Shaping an antibody against a bacterial DUF1799 protein

A glycine set within a helix is the most distinctive residue of this site on a bacterial DUF1799 domain-containing protein. Having no side chain, it leaves the backbone accessible, with hydrophobic residues nearby and an acidic stretch beyond. The binder is an antibody Fv, and every structure and binding effect described here is computed, not measured.

Target: MAFELWADHLKALELFLAISTQWRVVAGLGGAVTIGLDYSAAEAGLRLEGKIPAPSVWSDIRMIERGALEVLNEDKA

Starting Fv: VH: QVQLLESGGGLVQPGGSLRLSCAASGFTNIFYFFSWVRQAPGKGLEWVSGISIILGSTYYADSVKGRFTISRDNSKNTLYLQMNSLRAEDTAVYYCARSYELFGIVRPFRYWGQGTLVTVSS VL: QSVLTQPPSASGTPGQRVTISCSGSSSNIGGYDVSWYQQLPGTAPKLLIYKNNQRPSGVPDRFSGSKSGTSASLAISGLQSEDEADYYCSANGTPDNPAVFGGGTKLTVL

Predicted structure:
């Protein structure tokens, strides 16, 4: 049952990892703050690899992005 | 807030079995990594087992491989540690701990339960 | 026989600065970030330092950490009676070995 949902999430995770070098970062009082993926850079990279995701997979990538932002910005003021 | 509550500890004879539970306040981030960490009386900390939330991948210290099994029940927000073939050296307080896993590295254990005591003795 | 080596005890008087050492190897401290945990008597461990020298929210700035090569150090300045606890260093890792720990240092405030 959860296997089919995990298969869809695995694709989103794979693509997220492929674009996870494309973070937007800004200076803050406590150091750099990550504000999200650069979607234009991410799209360009995925397009060059022939990996443009379906809208539902992209929505999952954005959910994964939100989870990663929590980790990356842990303890930022 | 974040709460982890262990239960299921007790006295058991060598060779016996015991299942520990950890009630967690939720599995809302796919990058959570949950661990069991134990501490023998008067001794230091030892990581025992862990589970990745997104893939359900399970991991074990060499000292417990083949005897212990970590699992989770998402519908109950509960982690389990099934301990079989228990030995005197497994006597310890067992803590449930939560951290993050991102890019193949597990971050430090930021959240800990209160622990549950397991005593393996004849 | 902990993987990381710490002195078994340390002591100081209120107001003093105390350091606790942690020695490892290239396979742990040399390659991974160091964390420190405080364990007050009868309680669970609490994260005190992560990423070698970062403090979680709520940890006083009199606690500081450093790392050099395969060694790490925890410093406590302005020592207070409530600092009496056990302190553990740890090196991060991969999911199959996510934490190696020192044997712990019992800090006594005299």

Numbering is sequential along each chain. Antibody residues are marked VH or VL, and unmarked residues belong to the target. Each candidate is compared with the parent, the best design so far.

VH Ile54Leu is predicted to leave binding about the same, so the parent stays. Either isomer at this CDR-H2 position rests against Leu13, suggesting that the branching matters little. Elsewhere, VL Ser57 loses its backbone hydrogen bond to Asp75.

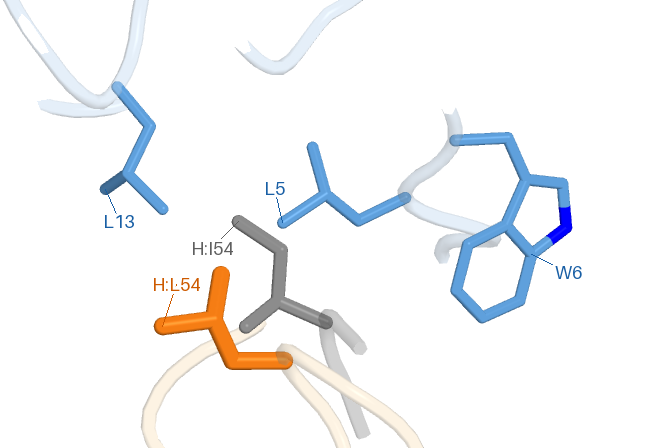
VH Ile54Leu near target Leu5, Trp6 and Leu13, with the old side chain gray, the new one orange and target residues blue. These views use one predicted model apiece and draw its polar contacts as dashes; the text counts only contacts that most of the models share.

VH Tyr32Asp + VL Ser57Lys is predicted to stabilize the complex and becomes the parent. In CDR-H1, the tyrosine only grazes Glu70, and the aspartate makes no lasting contact. In CDR-L2, the lysine keeps the backbone hydrogen bond to Asp75 and also lies against that residue. VH Ile53 gains contact with Phe3, while VH Tyr100 loses Glu70. A positive charge plausibly suits the acidic stretch, but neither replacement can be credited alone.

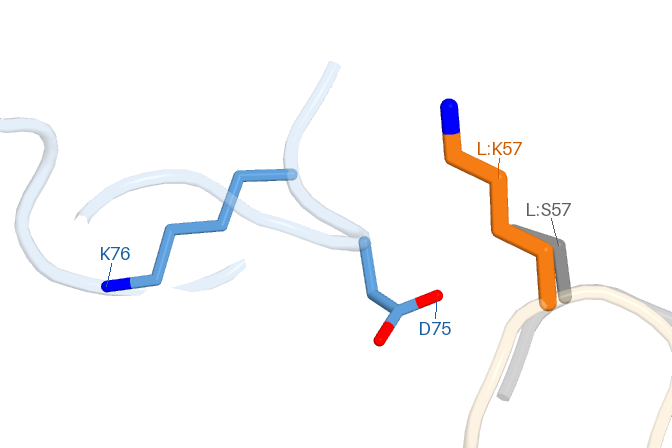
VL Ser57Lys with target Asp75 and Lys76.

VH Asn29Thr brings a large predicted loss. The CDR-H1 asparagine sits against Gly67 and hydrogen bonds to both its backbone and Glu70. With threonine, no reliable binding pose emerges, perhaps because a shorter, branched side chain cannot reproduce those bonds.

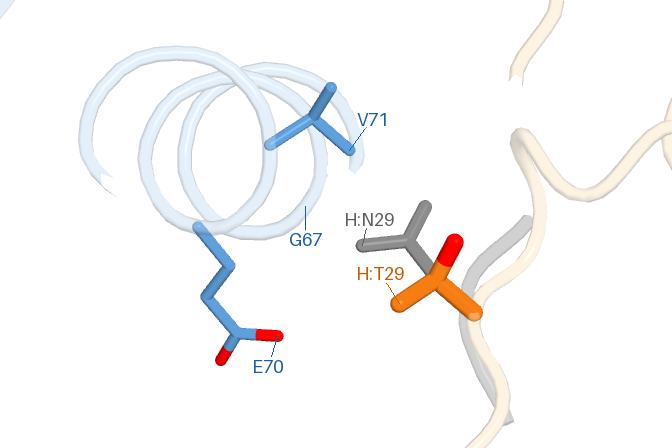
VH Asn29Thr with target Gly67, Glu70 and Val71.

With VL Tyr50Lys + VL Pro56Lys, predicted binding is essentially unchanged, and neither is kept. At framework position VL 50, a hydrogen bond to Asp75 gives way to salt bridges with Glu74 and Asp75, while VL 56 only brushes Asp75 before and after. VH Tyr100 regains its bond to Glu70, but VL Lys57 lets go of Asp75, so the changes may offset one another.

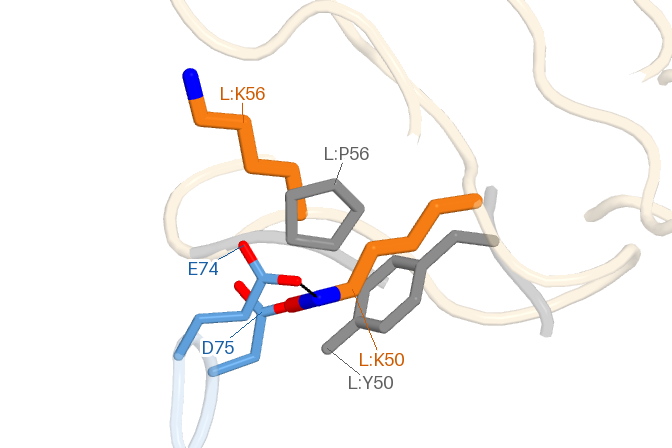
VL Tyr50Lys + VL Pro56Lys with target Glu74 and Asp75.

VH Asn29Gly is expected to be a weaker binder. Glycine holds no steady contact with the target, and losing the amide's bonds to Gly67 and Glu70 is the likely cost.

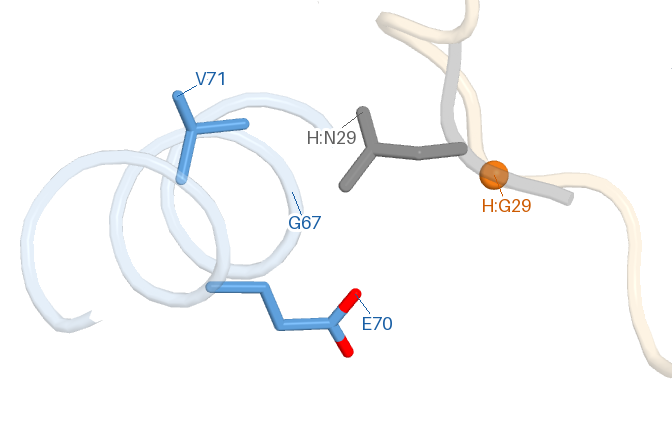
VH Asn29Gly with target Gly67, Glu70 and Val71.

VH Phe103Tyr is predicted to bind better and is carried forward. This CDR-H3 ring still lies against Leu17 and Ser20, and its new hydroxyl adds hydrogen bonds to Ser20 and Trp23. The gain probably comes from reaching polar partners without giving up the existing fit.

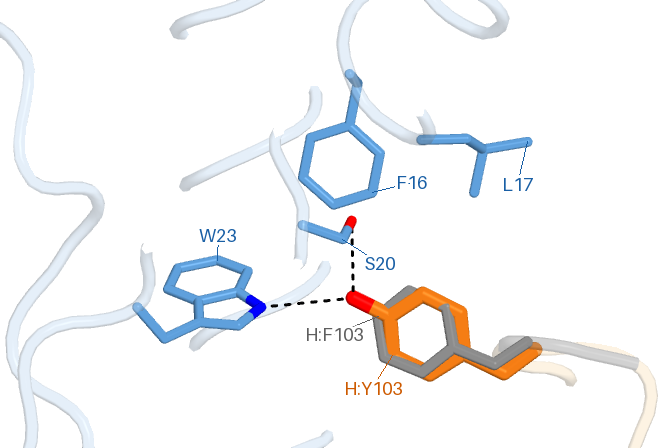
VH Phe103Tyr with target Phe16, Leu17, Ser20 and Trp23.

VH Phe27Met + VH Tyr103Asp is predicted to destabilize the complex severely. Neither residue at VH 27, in CDR-H1, engages the target steadily, while the aspartate loses everything the tyrosine touched. Contacts from VH Ile54 to Trp6, VH Leu102 to Ala68 and VH Arg107 to the Val71 backbone also go, though VH Asn74 meets Glu4. The missing ring is the likelier cause, but this pair alone cannot establish that.

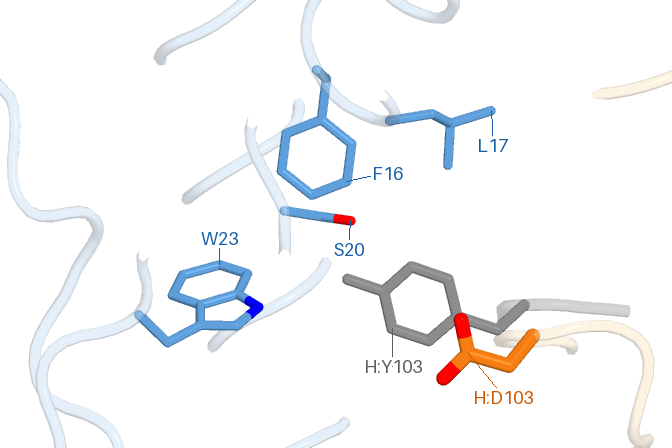
VH Tyr103Asp with target Phe16, Leu17, Ser20 and Trp23.

For VH Tyr103Ala, the predicted loss is large. A methyl group reaches none of Leu17, Ser20 or Trp23, and neighboring VH Leu102 slips off Ala68. Since no charge is introduced, removing the ring and its hydroxyl appears to be damaging enough.

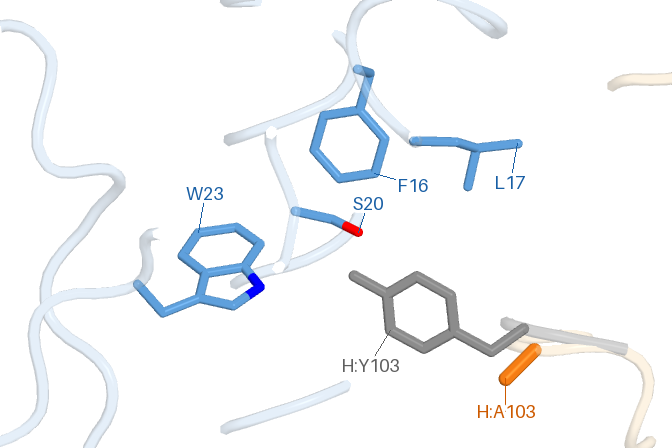
VH Tyr103Ala with target Phe16, Leu17, Ser20 and Trp23.

VH Asn29Asp is predicted to bind far worse, and the complex has no dependable pose. Aspartate has nearly the shape of asparagine, but it lacks the amide's hydrogen bond donor and would bring a negative charge toward Glu70. Together with threonine and glycine, it suggests that the amide itself is needed.

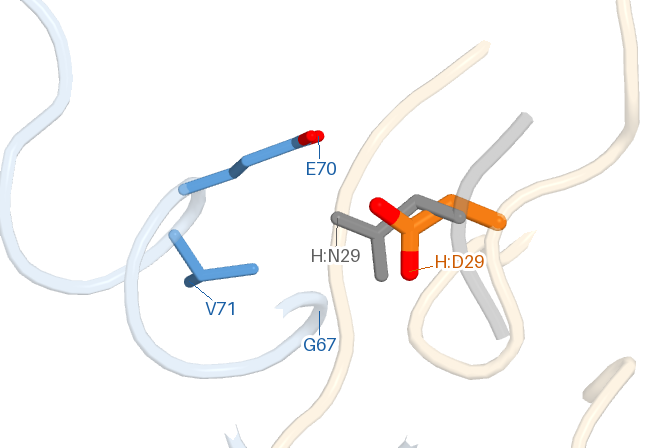
VH Asn29Asp laid onto the parent's pose, with target Gly67, Glu70 and Val71.

VH Phe27Met on its own makes no clear predicted difference and is not kept. Neither side chain holds on to the target. The VH Ile54 contact with Trp6 and the VH Leu102 contact with Ala68 again disappear, with little apparent cost. This points to VH Tyr103Asp as the source of the earlier pair's loss.

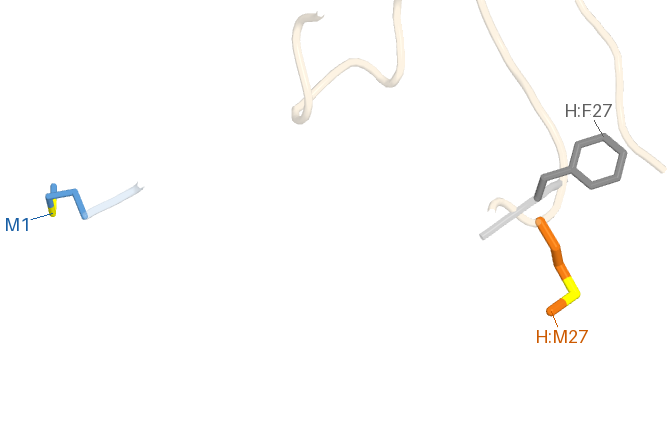
VH Phe27Met with target Met1.

VH Tyr100Gly is expected to be a much weaker binder. In the parent, this CDR-H3 tyrosine covers Val71, which glycine hardly reaches. VH Arg107 also loses its bonds to the Val71 backbone and Glu74, and VL Tyr50 its bond to Asp75. The ring may therefore brace the surrounding interface as well.

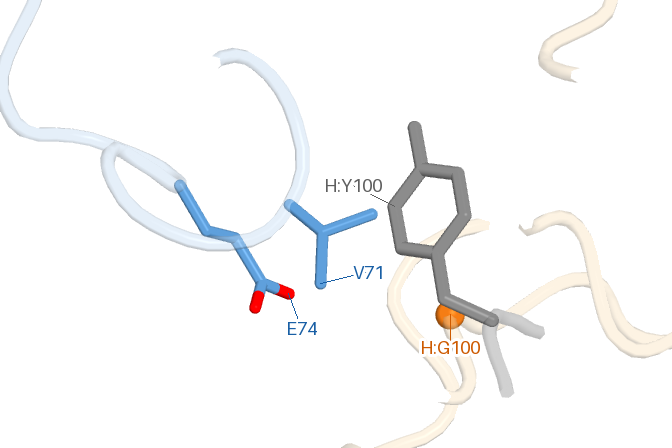
VH Tyr100Gly with target Val71 and Glu74.

VH Tyr100Leu is predicted to destabilize the complex, though less than glycine does. Leucine preserves the contact with Val71, and VH Phe31 joins it there. The contacts do not explain the loss, although a flat ring may fill this space better than a branched chain.

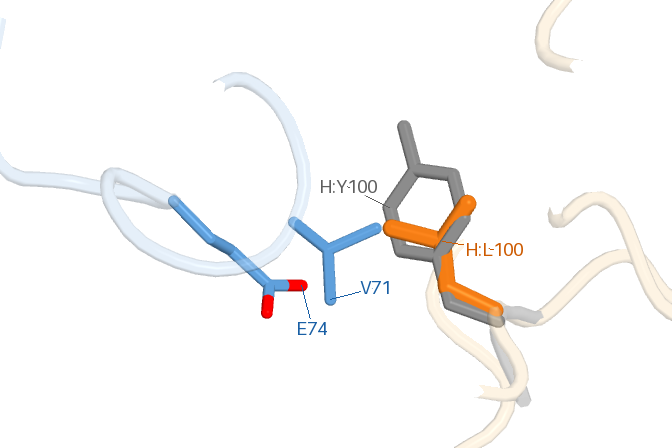
VH Tyr100Leu with target Val71 and Glu74.

VL Tyr50Val gives a predicted gain and becomes the parent. The tyrosine's hydrogen bond and close contact with Asp75 are lost, and valine scarcely touches it. Instead, VL Lys51 in CDR-L2 forms a salt bridge with Asp75, and VH Phe31 reaches Val71. VL Lys57 releases Asp75, and VH Ile54 leaves Trp6. The benefit seems indirect: a small side chain may give the adjacent lysine access to the acid.

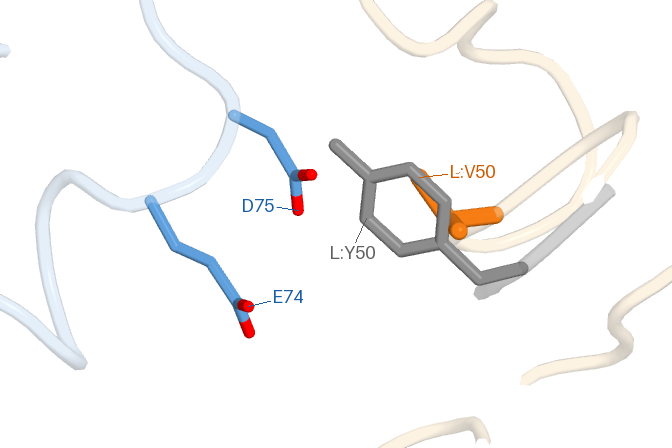
VL Tyr50Val with target Glu74 and Asp75.

With VH Arg110Tyr, the complex is predicted to be far less stable. The CDR-H3 arginine forms salt bridges with Glu74 and Asp75, whereas tyrosine lies against both and hydrogen bonds only to Asp75. VL Lys51 presses closer to Asp75, but VH Arg107 loses its salt bridge with Glu74 and VH Tyr100 its bond to Glu70. A neutral ring seems a poor substitute for a charge facing two acids.

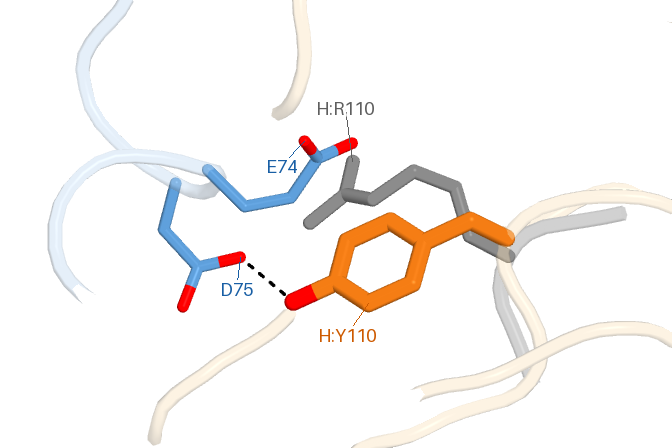
VH Arg110Tyr with target Glu74 and Asp75.

VH Leu55Met is expected to bind about as well as the parent, which is retained. Both side chains only skim Leu13 from CDR-H2, so little seems to depend on the choice. VH Arg110 gains some contact with Glu74, to no evident effect.

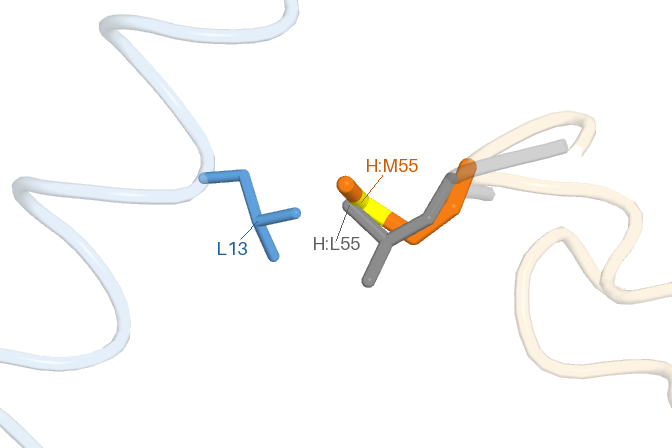
VH Leu55Met with target Leu13.

VH Tyr100Phe yields neither a predicted gain nor a loss, and tyrosine stays. In the present parent, the tyrosine lies across Glu70, Val71 and Glu74 and hydrogen bonds to Glu70. Phenylalanine covers the same three without that bond. Read alongside glycine and leucine, this suggests that the ring matters more than the hydroxyl.

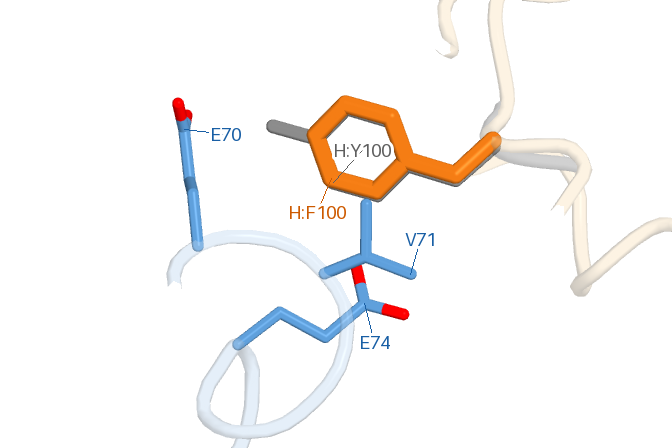
VH Tyr100Phe with target Glu70, Val71 and Glu74.

VH Ile54Leu, now made in the current parent, is again neutral for predicted binding and is set aside. Leucine takes over the contact with Leu13, as expected of a spot that accepts either hydrophobic shape.

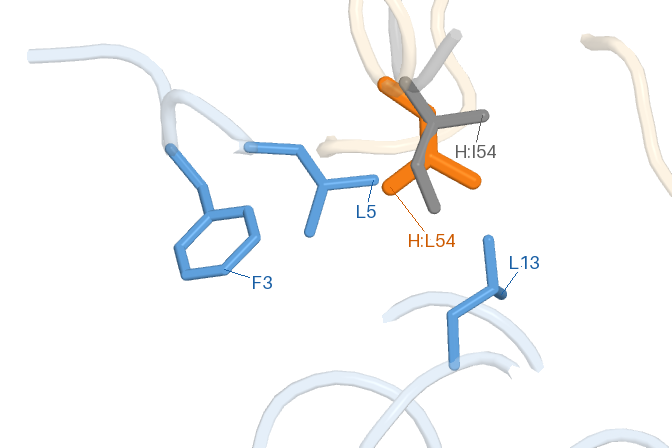
VH Ile54Leu with target Phe3, Leu5 and Leu13.

VH Phe27Ile leaves predicted binding where it was and is not adopted. Like phenylalanine and methionine, isoleucine makes no persistent target contact here, which probably explains the tolerance.

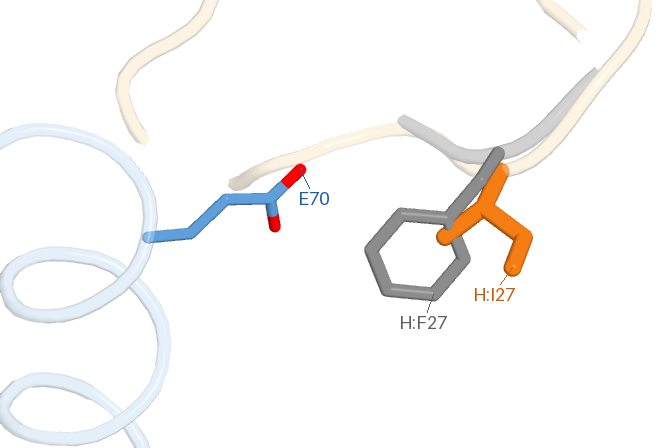
VH Phe27Ile with target Glu70.

The best design overall carries VH Tyr32Asp + VH Phe103Tyr + VL Tyr50Val + VL Ser57Lys. It is predicted to bind far better than the starting Fv, with moderate confidence in the modelled interface.

Final Fv: VH: QVQLLESGGGLVQPGGSLRLSCAASGFTNIFDFFSWVRQAPGKGLEWVSGISIILGSTYYADSVKGRFTISRDNSKNTLYLQMNSLRAEDTAVYYCARSYELYGIVRPFRYWGQGTLVTVSS VL: QSVLTQPPSASGTPGQRVTISCSGSSSNIGGYDVSWYQQLPGTAPKLLIVKNNQRPKGVPDRFSGSKSGTSASLAISGLQSEDEADYYCSANGTPDNPAVFGGGTKLTVL

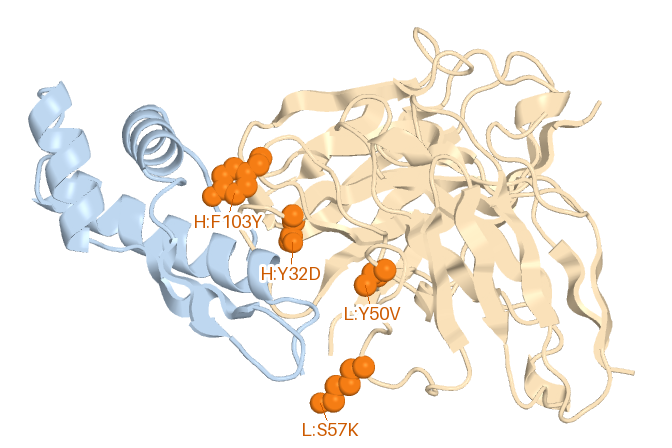
The final complex, with the target pale blue, the binder pale orange and side chains that differ from the start as orange spheres.

Against this target, the predictions favor an asparagine at VH 29, bonding to the Gly67 backbone and Glu70, and two aromatic rings in CDR-H3. At VH 103, tyrosine does best, lying against Phe16, Leu17 and Ser20 while bonding to Ser20 and Trp23. At VH 100, either tyrosine or phenylalanine serves over Val71. Hydrophobic VH Ile30, VH Phe31 and VH Leu102 together cover the helix from Ile64 to Leu72, although none is tested by replacement.

For Glu74 and Asp75, the predictions favor positive partners, supplied by VH Arg107, VH Arg110 and VL Lys51, with a small valine at VL 50. More charge is not automatically a predicted gain, as the paired lysines show, and VL Lys51 already sits near the like charge of Lys76. The modelled losses argue against giving up the VH 29 amide, either CDR-H3 ring or the VH 110 charge, whereas VH 27, VH 54 and VH 55 tolerate the hydrophobic replacements tried.